The target is thioredoxin from Nonlabens, possibly a single domain of the protein.

Target sequence: MSKFGELINTEKPVLLSFFTEWNEESQSMQDILKNVAATLGDQAKVIKINVDKNVELSNALRIKTLPTFILYKSGEMMWRQSGIQDGNALVTLLQQYS

Starting nanobody, numbered sequentially along the chain: QVQLQESGGGLVQAGGSLRLSCAASGIIVSPNILAWYRQTPGKQRERIAIIGSDGRTKYVDSVKGRFTISRDDAKNTMYLQMNSLIPEDTAVYYCNLKATIDFVERDFWGRGTQVTVSS

A model of the two together, with the target as the first chain:
Amino acid sequence: MSKFGELINTEKPVLLSFFTEWNEESQSMQDILKNVAATLGDQAKVIKINVDKNVELSNALRIKTLPTFILYKSGEMMWRQSGIQDGNALVTLLQQYS
Amino acid sequence: QVQLQESGGGLVQAGGSLRLSCAASGIIVSPNILAWYRQTPGKQRERIAIIGSDGRTKYVDSVKGRFTISRDDAKNTMYLQMNSLIPEDTAVYYCNLKATIDFVERDFWGRGTQVTVSS
Repeated sequence: MSKFGELINTEKPVLLSFFTEWNEESQSMQDILKNVAATLGDQAKVIKINVDKNVELSNALRIKTLPTFILYKSGEMMWRQSGIQDGNALVTLLQQYS
Repeated sequence: QVQLQESGGGLVQAGGSLRLSCAASGIIVSPNILAWYRQTPGKQRERIAIIGSDGRTKYVDSVKGRFTISRDDAKNTMYLQMNSLIPEDTAVYYCNLKATIDFVERDFWGRGTQVTVSS
């Protein structure tokens, strides 16, 4: 299984957050995502992926705008959205797949 | 294994200058993103300056024009030049290295150095 496959192929939901250090919208999500992870504890994984350091993966997933969020469960993409997200909405979404 | 060590902190009078250094061992800084954070008691660490591997920089408004982050990849070291210091700059300053390991960003931290600005 590939390293990316290992990252997303878990029973609990994995939220990937694609970001760059140079985009204000993706940076504005940092504290929100920290709080989402803290609220969910071990019910979900929240993982930040720097697109400048993961060019091939970002191209393969067709990441065009930042931030972009992708929810995986058991290796399957369940949800995808670009742009700023509400923290409570993300908690509710991840709980649905826990 | 990975260690970041700050130096150059101390007591300085308002209007003065300090230069902080951060030496890395166990990891090469050149491909990585480097940053300075600071923290006052009861508050979360605040990122005040960041420098990419290509030399691009960004600062928070409270330090723009007074602080300069730089890197010397040959010496595996980064710096923070702090000019025109004010008492509000009093904090513990931390160096930070952001690496990517298996797609995921991983932060490495120094132990911090105290900067105290007296009036």

All structures and outcomes here are computed predictions, with no measurement of binding behind them.

## Round 1

Q: What happens when the nanobody takes Ile50Arg in CDR2 and Phe103Lys in CDR3?

A: It ranks far worse, and the model cannot place it reliably. Binder Ile50 lies against target Glu21 and Trp22, while binder Phe103 nestles among target Lys3, Phe4, Asn54 and Leu57. Putting charges in place of these hydrophobic side chains probably spoils the fit, though either mutation could be responsible. The starting sequence remains the working design.

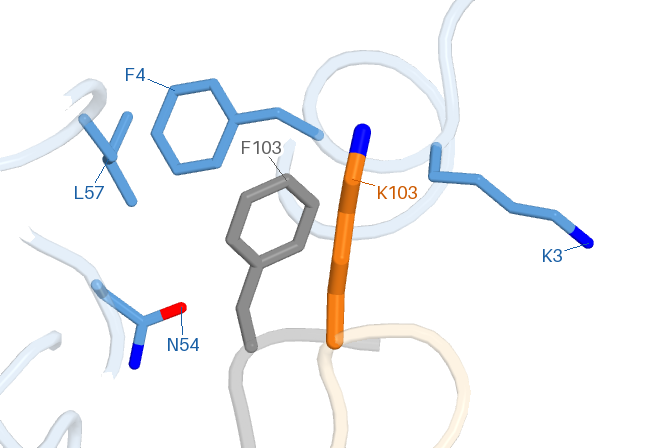
Phe103Lys is laid onto the earlier design's pose near target Lys3, Phe4, Asn54 and Leu57, with the old side chain gray, the new one orange and target residues blue. Dashes in these pictures mark polar contacts in a single prediction; a bond that most other predictions lack is treated as absent in the text.

## Round 2

Q: How does Arg56Leu in CDR2 fare?

A: By the model, the variant is far less likely to bind and is dropped. Binder Arg56 rests against Trp22 in a target loop, whereas with leucine no dependable pose emerges. Arginine can lay its flat, positive tip over an aromatic ring, so hydrophobic contact alone may not be enough here.

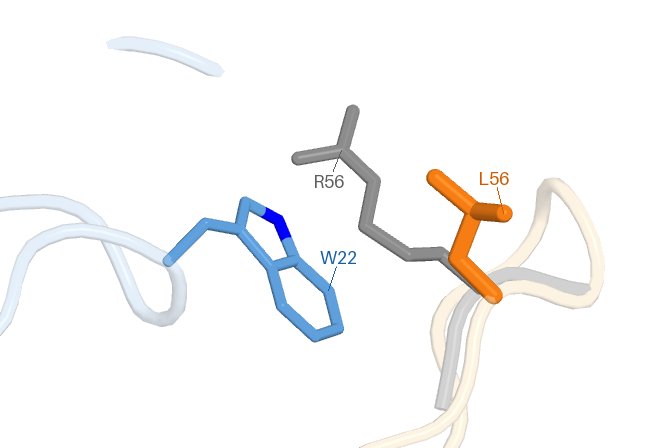
Arg56Leu is laid onto the earlier design's pose beside target Trp22.

## Round 3

Q: What about Arg56Glu?

A: This also ranks far worse and is discarded. The arginine's contact with target Trp22 gives way to an uncertain pose. Glutamate is shorter and reverses the charge, which plausibly suits neither the ring nor the acidic target residues around it.

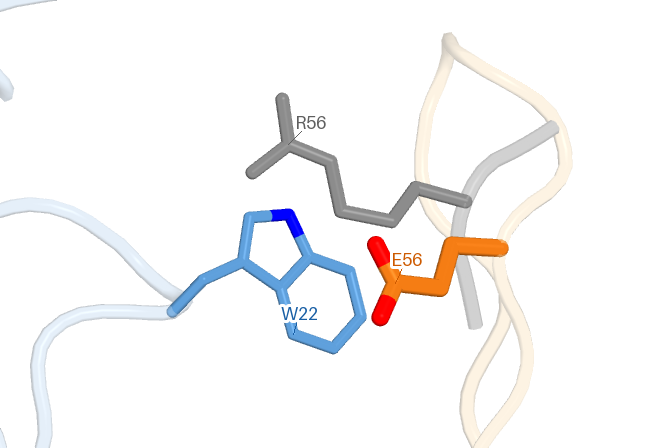
Arg56Glu is shown with target Trp22.

## Round 4

Q: What does Pro31Gln do in CDR1?

A: It ranks better and becomes the working design. Binder residue 31 makes a backbone hydrogen bond to target Lys53 both before and after, so the contacts do not explain the gain. Removing proline's rigid ring may let the loop settle more comfortably.

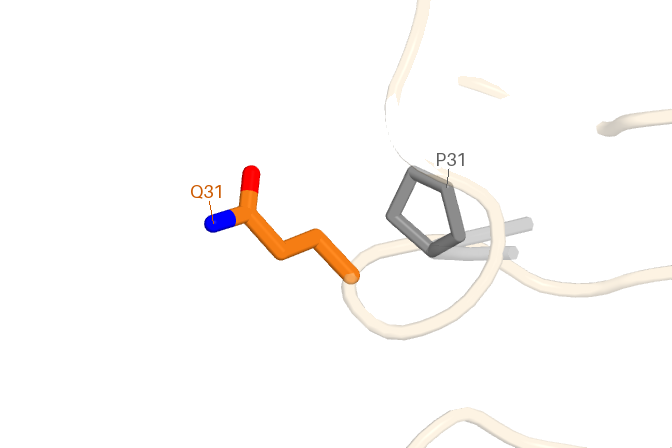
Pro31Gln is shown with no target residue close enough to be drawn.

## Round 5

Q: How do Arg56Lys and Thr57Ser in CDR2 fare with Asp102Ser in CDR3?

A: Together they rank far worse, and none is kept. In the working design, binder Arg56 lies against target Trp22, binder Thr57 grazes that ring, and binder Asp102 brushes target Lys3. The variant cannot be placed with confidence. Lysine keeps the charge but lacks arginine's flat tip, a possible cause that cannot be separated from the other mutations.

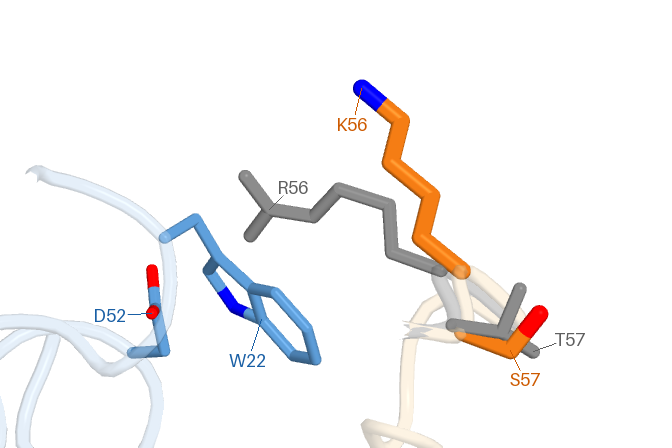
Arg56Lys and Thr57Ser are laid onto the earlier design's pose near target Trp22 and Asp52.

## Round 6

Q: What follows from Arg56Asp in CDR2 and Thr100Val in CDR3?

A: The pair is far less likely to bind, by the model, and is set aside. No reliable pose remains to preserve the contacts of binder Arg56 with target Trp22 or binder Thr100 with target Lys53. Valine resembles threonine without its hydroxyl, but losing the arginine could account for the result by itself.

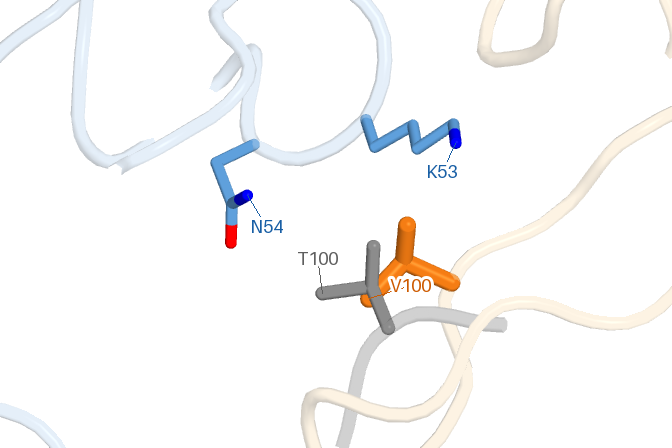
Thr100Val is shown near target Lys53 and Asn54.

## Round 7

Q: Does Val104Ile in CDR3 change the ranking?

A: It ranks about the same, so the working design keeps valine. Binder Val104 touches Ile47 on a target strand, while the longer isoleucine meets Leu7 on a helix instead. Trading one hydrophobic partner for another seems to be an even exchange.

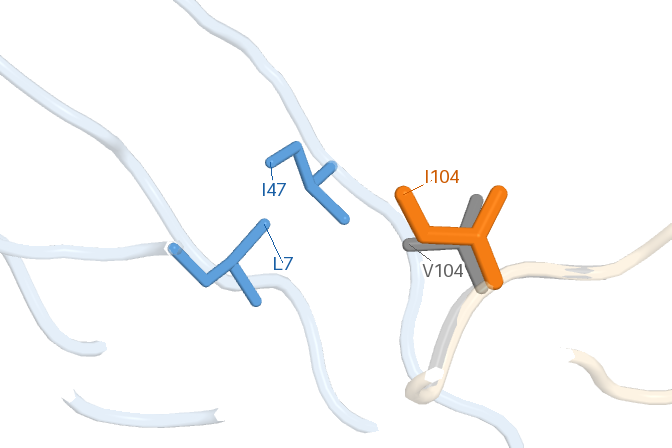
Val104Ile is shown with target Leu7 and Ile47.

## Round 8

Q: What comes of Gly52Asp and Arg56Gly in CDR2 with Thr100Glu in CDR3?

A: The variant ranks far worse and goes no further. Binder Gly52 skims target Trp22, binder Arg56 leans on it, and binder Thr100 meets target Lys53; after the mutations, the pose is uncertain. Glutamate might in principle pair with that lysine, but any benefit is hidden in a design that also loses the arginine and adds an acid beside Trp22.

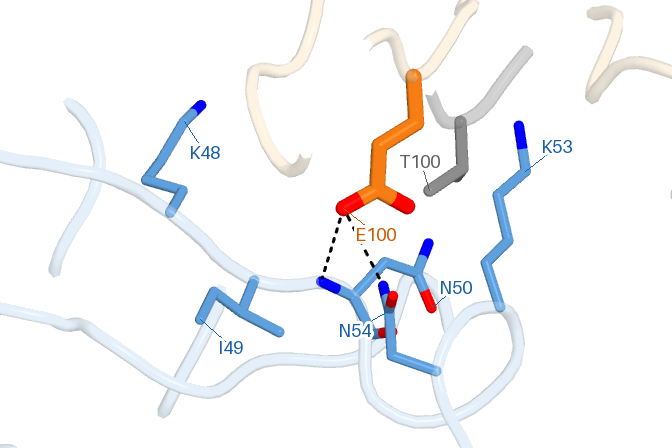
Thr100Glu is shown near target Lys48, Ile49, Asn50, Lys53 and Asn54.

## Round 9

Q: How does Phe103Tyr in CDR3 compare?

A: The ranking is essentially unchanged, and phenylalanine stays. Binder Tyr103 retains the contacts with target Lys3, Phe4, Asn54 and Leu57, including a backbone hydrogen bond to Asn54, but no longer reaches Leu7. The shared aromatic ring appears to matter more than the added hydroxyl.

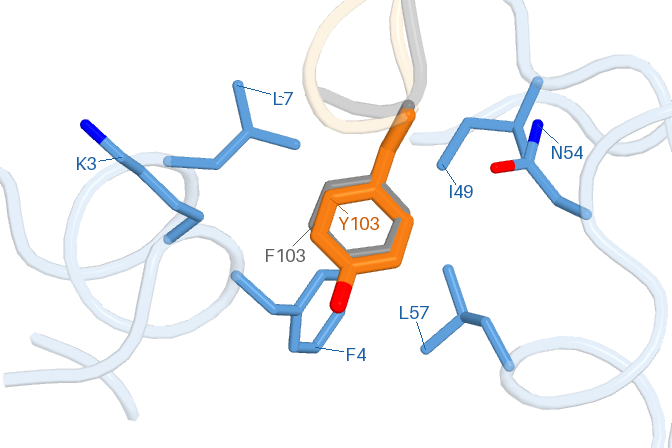
Phe103Tyr is shown among target Lys3, Phe4, Leu7, Asn54 and Leu57.

## Round 10

Q: What do Asp102Gln and Phe103His do together in CDR3?

A: They rank worse and are not carried forward. Binder Gln102 sits more fully against target Lys3, and binder His103 adds a hydrogen bond to target Asn54 while losing Leu7. Elsewhere, binder Ile33 and Lys98 gain contact with target Glu21, and binder Lys58 swaps its hydrogen bond to the Glu21 backbone for a salt bridge with target Glu24. Binder Asn32 loses its bond to target Lys53. Histidine may be too polar for this patch, although neither mutation is tested alone.

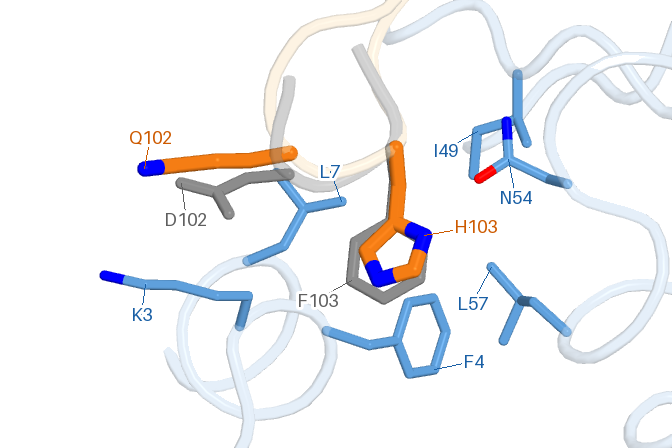
Phe103His and Asp102Gln are shown near target Lys3, Phe4, Leu7, Asn54 and Leu57.

## Round 11

Q: What is the effect of Lys58Arg in CDR2?

A: The model finds it less likely to bind, so lysine stays. Binder Lys58 donates a hydrogen bond to the backbone of target Glu21. Arginine instead bonds to the Trp22 backbone, lies against that residue and forms a salt bridge with target Glu24, while binder Asn32 loses its bond to target Lys53. The new contacts apparently do not make up for those displaced.

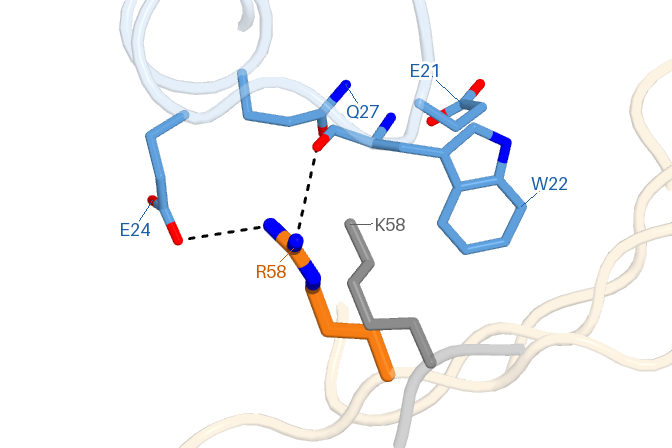
Lys58Arg is shown with target Glu21, Trp22, Glu24 and Gln27.

## Round 12

Q: How do Ile51Asp and Gly52Asn fare in CDR2?

A: They rank far worse and are dropped, with no trustworthy pose. Binder Ile51 has no consistent target contact, and binder Gly52 only skims target Trp22. Aspartate may disturb the nanobody's own core, or asparagine may crowd the tryptophan; the pairing leaves this open.

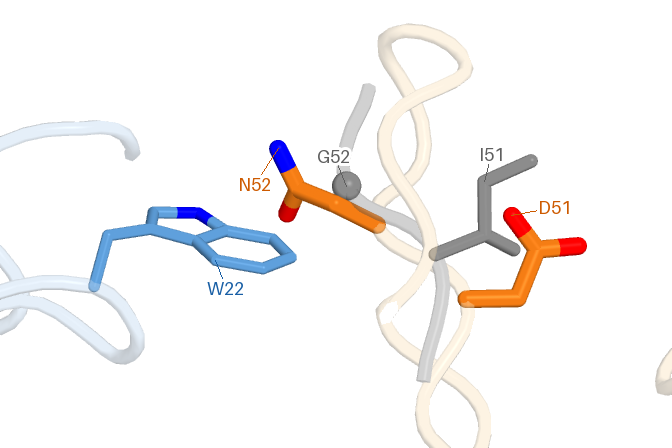
Gly52Asn and Ile51Asp are shown near target Trp22.

## Round 13

Q: What happens with Ile33Thr in CDR1 and Thr100Ser in CDR3?

A: This variant ranks better and takes over as the working design. Binder residue 33 goes from resting against target Lys53 to hydrogen bonding with it. Binder Ser100 keeps its predecessor's Lys53 contact and adds a hydrogen bond to target Asn54. Binder Glu105 also gains contact with target Phe19 and Lys48, including a bond between its backbone and that of Lys48.

Meanwhile, binder Asn32 and Phe103 lose their hydrogen bonds to target Lys53 and Asn54, respectively. Small hydroxyl side chains seem to suit this polar spot, but the credit belongs to the pair.

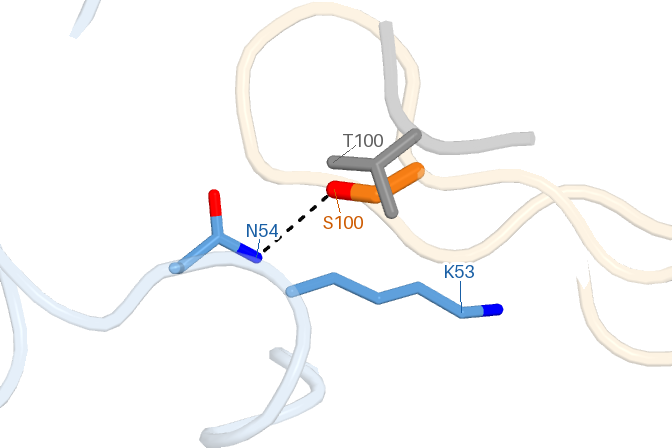
Thr100Ser is shown with target Lys53 and Asn54.

## Round 14

Q: What about Gly52His and Thr57Ser in CDR2 with Ser100Asn in CDR3?

A: By the model, binding is far less likely, and the working design stands. Binder Gly52 and Thr57 lie at the edge of target Trp22, and binder Ser100 engages target Lys53 and Asn54; the variant has no convincing placement. Larger side chains at 52 or 100 could cause crowding, though no mutation is isolated.

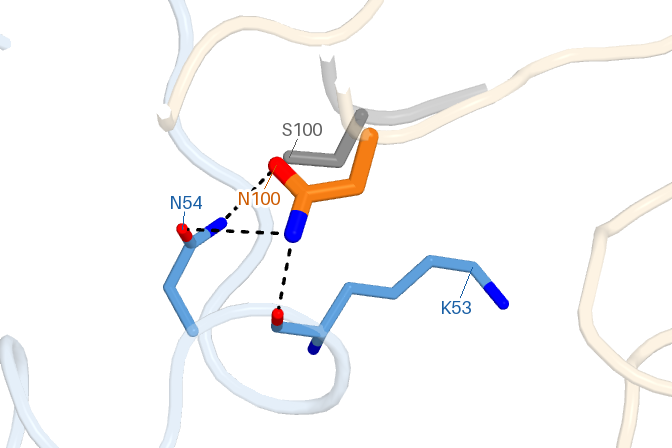
Ser100Asn is shown near target Lys53 and Asn54.

## Round 15

Q: How does Thr57Tyr in CDR2 combine with Phe103Tyr and Val104Ile in CDR3?

A: The combination ranks better and becomes the working design. Binder Tyr57 still only grazes target Trp22, and binder Tyr103 keeps the same partners as phenylalanine. Binder Ile104 holds target Leu7 but gives up Ile47. Binder Lys58 gains contact with target Trp22, while binder Glu105 loses its hold on target Lys48.

Each CDR3 mutation was neutral alone, which makes Tyr57 a candidate cause. Those tests used an earlier working design, however, and the contacts offer no clear explanation.

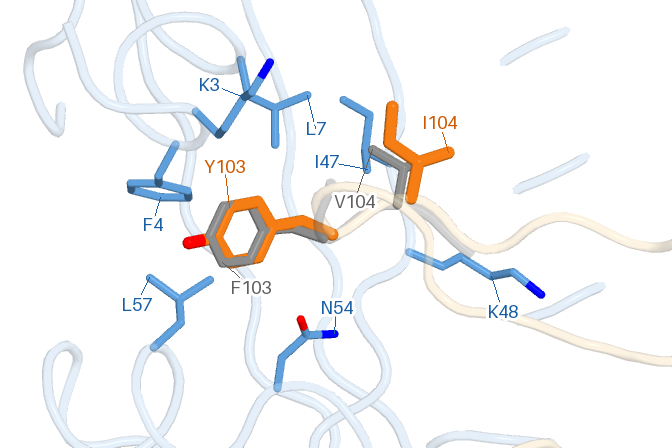
Phe103Tyr and Val104Ile are shown near target Lys3, Phe4, Leu7, Ile47, Asn54 and Leu57.

## Round 16

Q: What results from Asn32Asp in CDR1 with Asp102Pro and Tyr103Phe in CDR3?

A: The design ranks far worse and is not kept. Binder Asp32 makes only a faint new contact with target Lys53, and binder Pro102 still touches target Lys3. Binder Phe103 gains target Leu7 but loses Asn54. Binder Ser100 also loses its hydrogen bond to Asn54, and binder Glu105 trades contact with target Phe19 for a bond to Asn50. Since phenylalanine served well earlier, suspicion falls on the other mutations, perhaps on proline reshaping the loop.

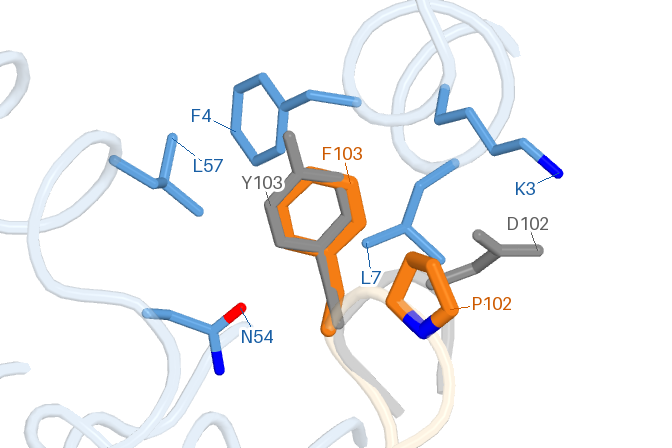
Tyr103Phe and Asp102Pro are shown near target Lys3, Phe4, Leu7, Asn54 and Leu57.

## Round 17

Q: How does Asp102Gly in CDR3 fare?

A: It ranks worse, so aspartate stays. Binder Asp102 lies against target Lys3, whereas glycine makes no lasting target contact. The cost may come from losing an acidic side chain beside the lysine, or from a more flexible loop.

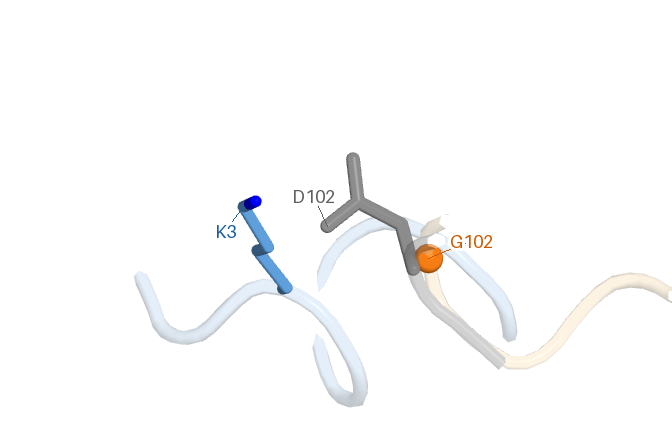
Asp102Gly is shown with target Lys3.

## The overall best design

The working design from round 15 is the best overall. It carries Pro31Gln, Ile33Thr, Thr57Tyr, Thr100Ser, Phe103Tyr and Val104Ile, ranks far better than the start, and has a confidently predicted interface.

Final sequence: QVQLQESGGGLVQAGGSLRLSCAASGIIVSQNTLAWYRQTPGKQRERIAIIGSDGRYKYVDSVKGRFTISRDDAKNTMYLQMNSLIPEDTAVYYCNLKASIDYIERDFWGRGTQVTVSS

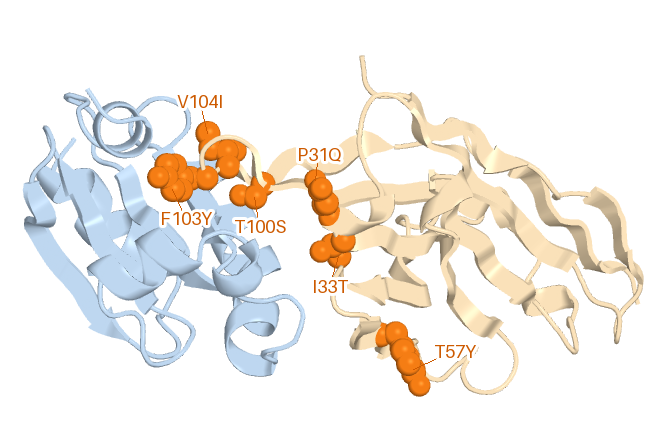
The whole final complex is shown with the target pale blue, the binder pale orange and the side chains that differ from the start as orange spheres.

## What this target wants from a binder

Around target Glu21 and Trp22, the predictions favor keeping binder Arg56, which in the final design lies against Trp22 and forms a salt bridge with target Asp52. Every variant replacing it ranks far worse. Binder Lys58, bonded to the Glu21 backbone, is preferred to arginine. Binder Ile50 adds hydrophobic contact, and framework Arg47 pairs with Glu21.

At target Lys53 and Asn54, the favored pairing is binder Thr33 and Ser100, small side chains able to hydrogen bond. Nearby, glutamine is preferred to proline at binder position 31. Binder Glu105 forms a salt bridge with Lys53, although it also sits near the like-charged Glu21.

Against target Lys3, Phe4 and Leu57, the predictions favor phenylalanine or tyrosine at binder position 103, flanked by Asp102 and by valine or isoleucine at 104, toward target Leu7.

The predictions argue against replacing Arg56 or putting glycine at 102. More tentatively, since these mutations appear only in combinations, they discourage any side chain at binder position 52, charges at 50 or 51, lysine or histidine at 103, and proline at 102.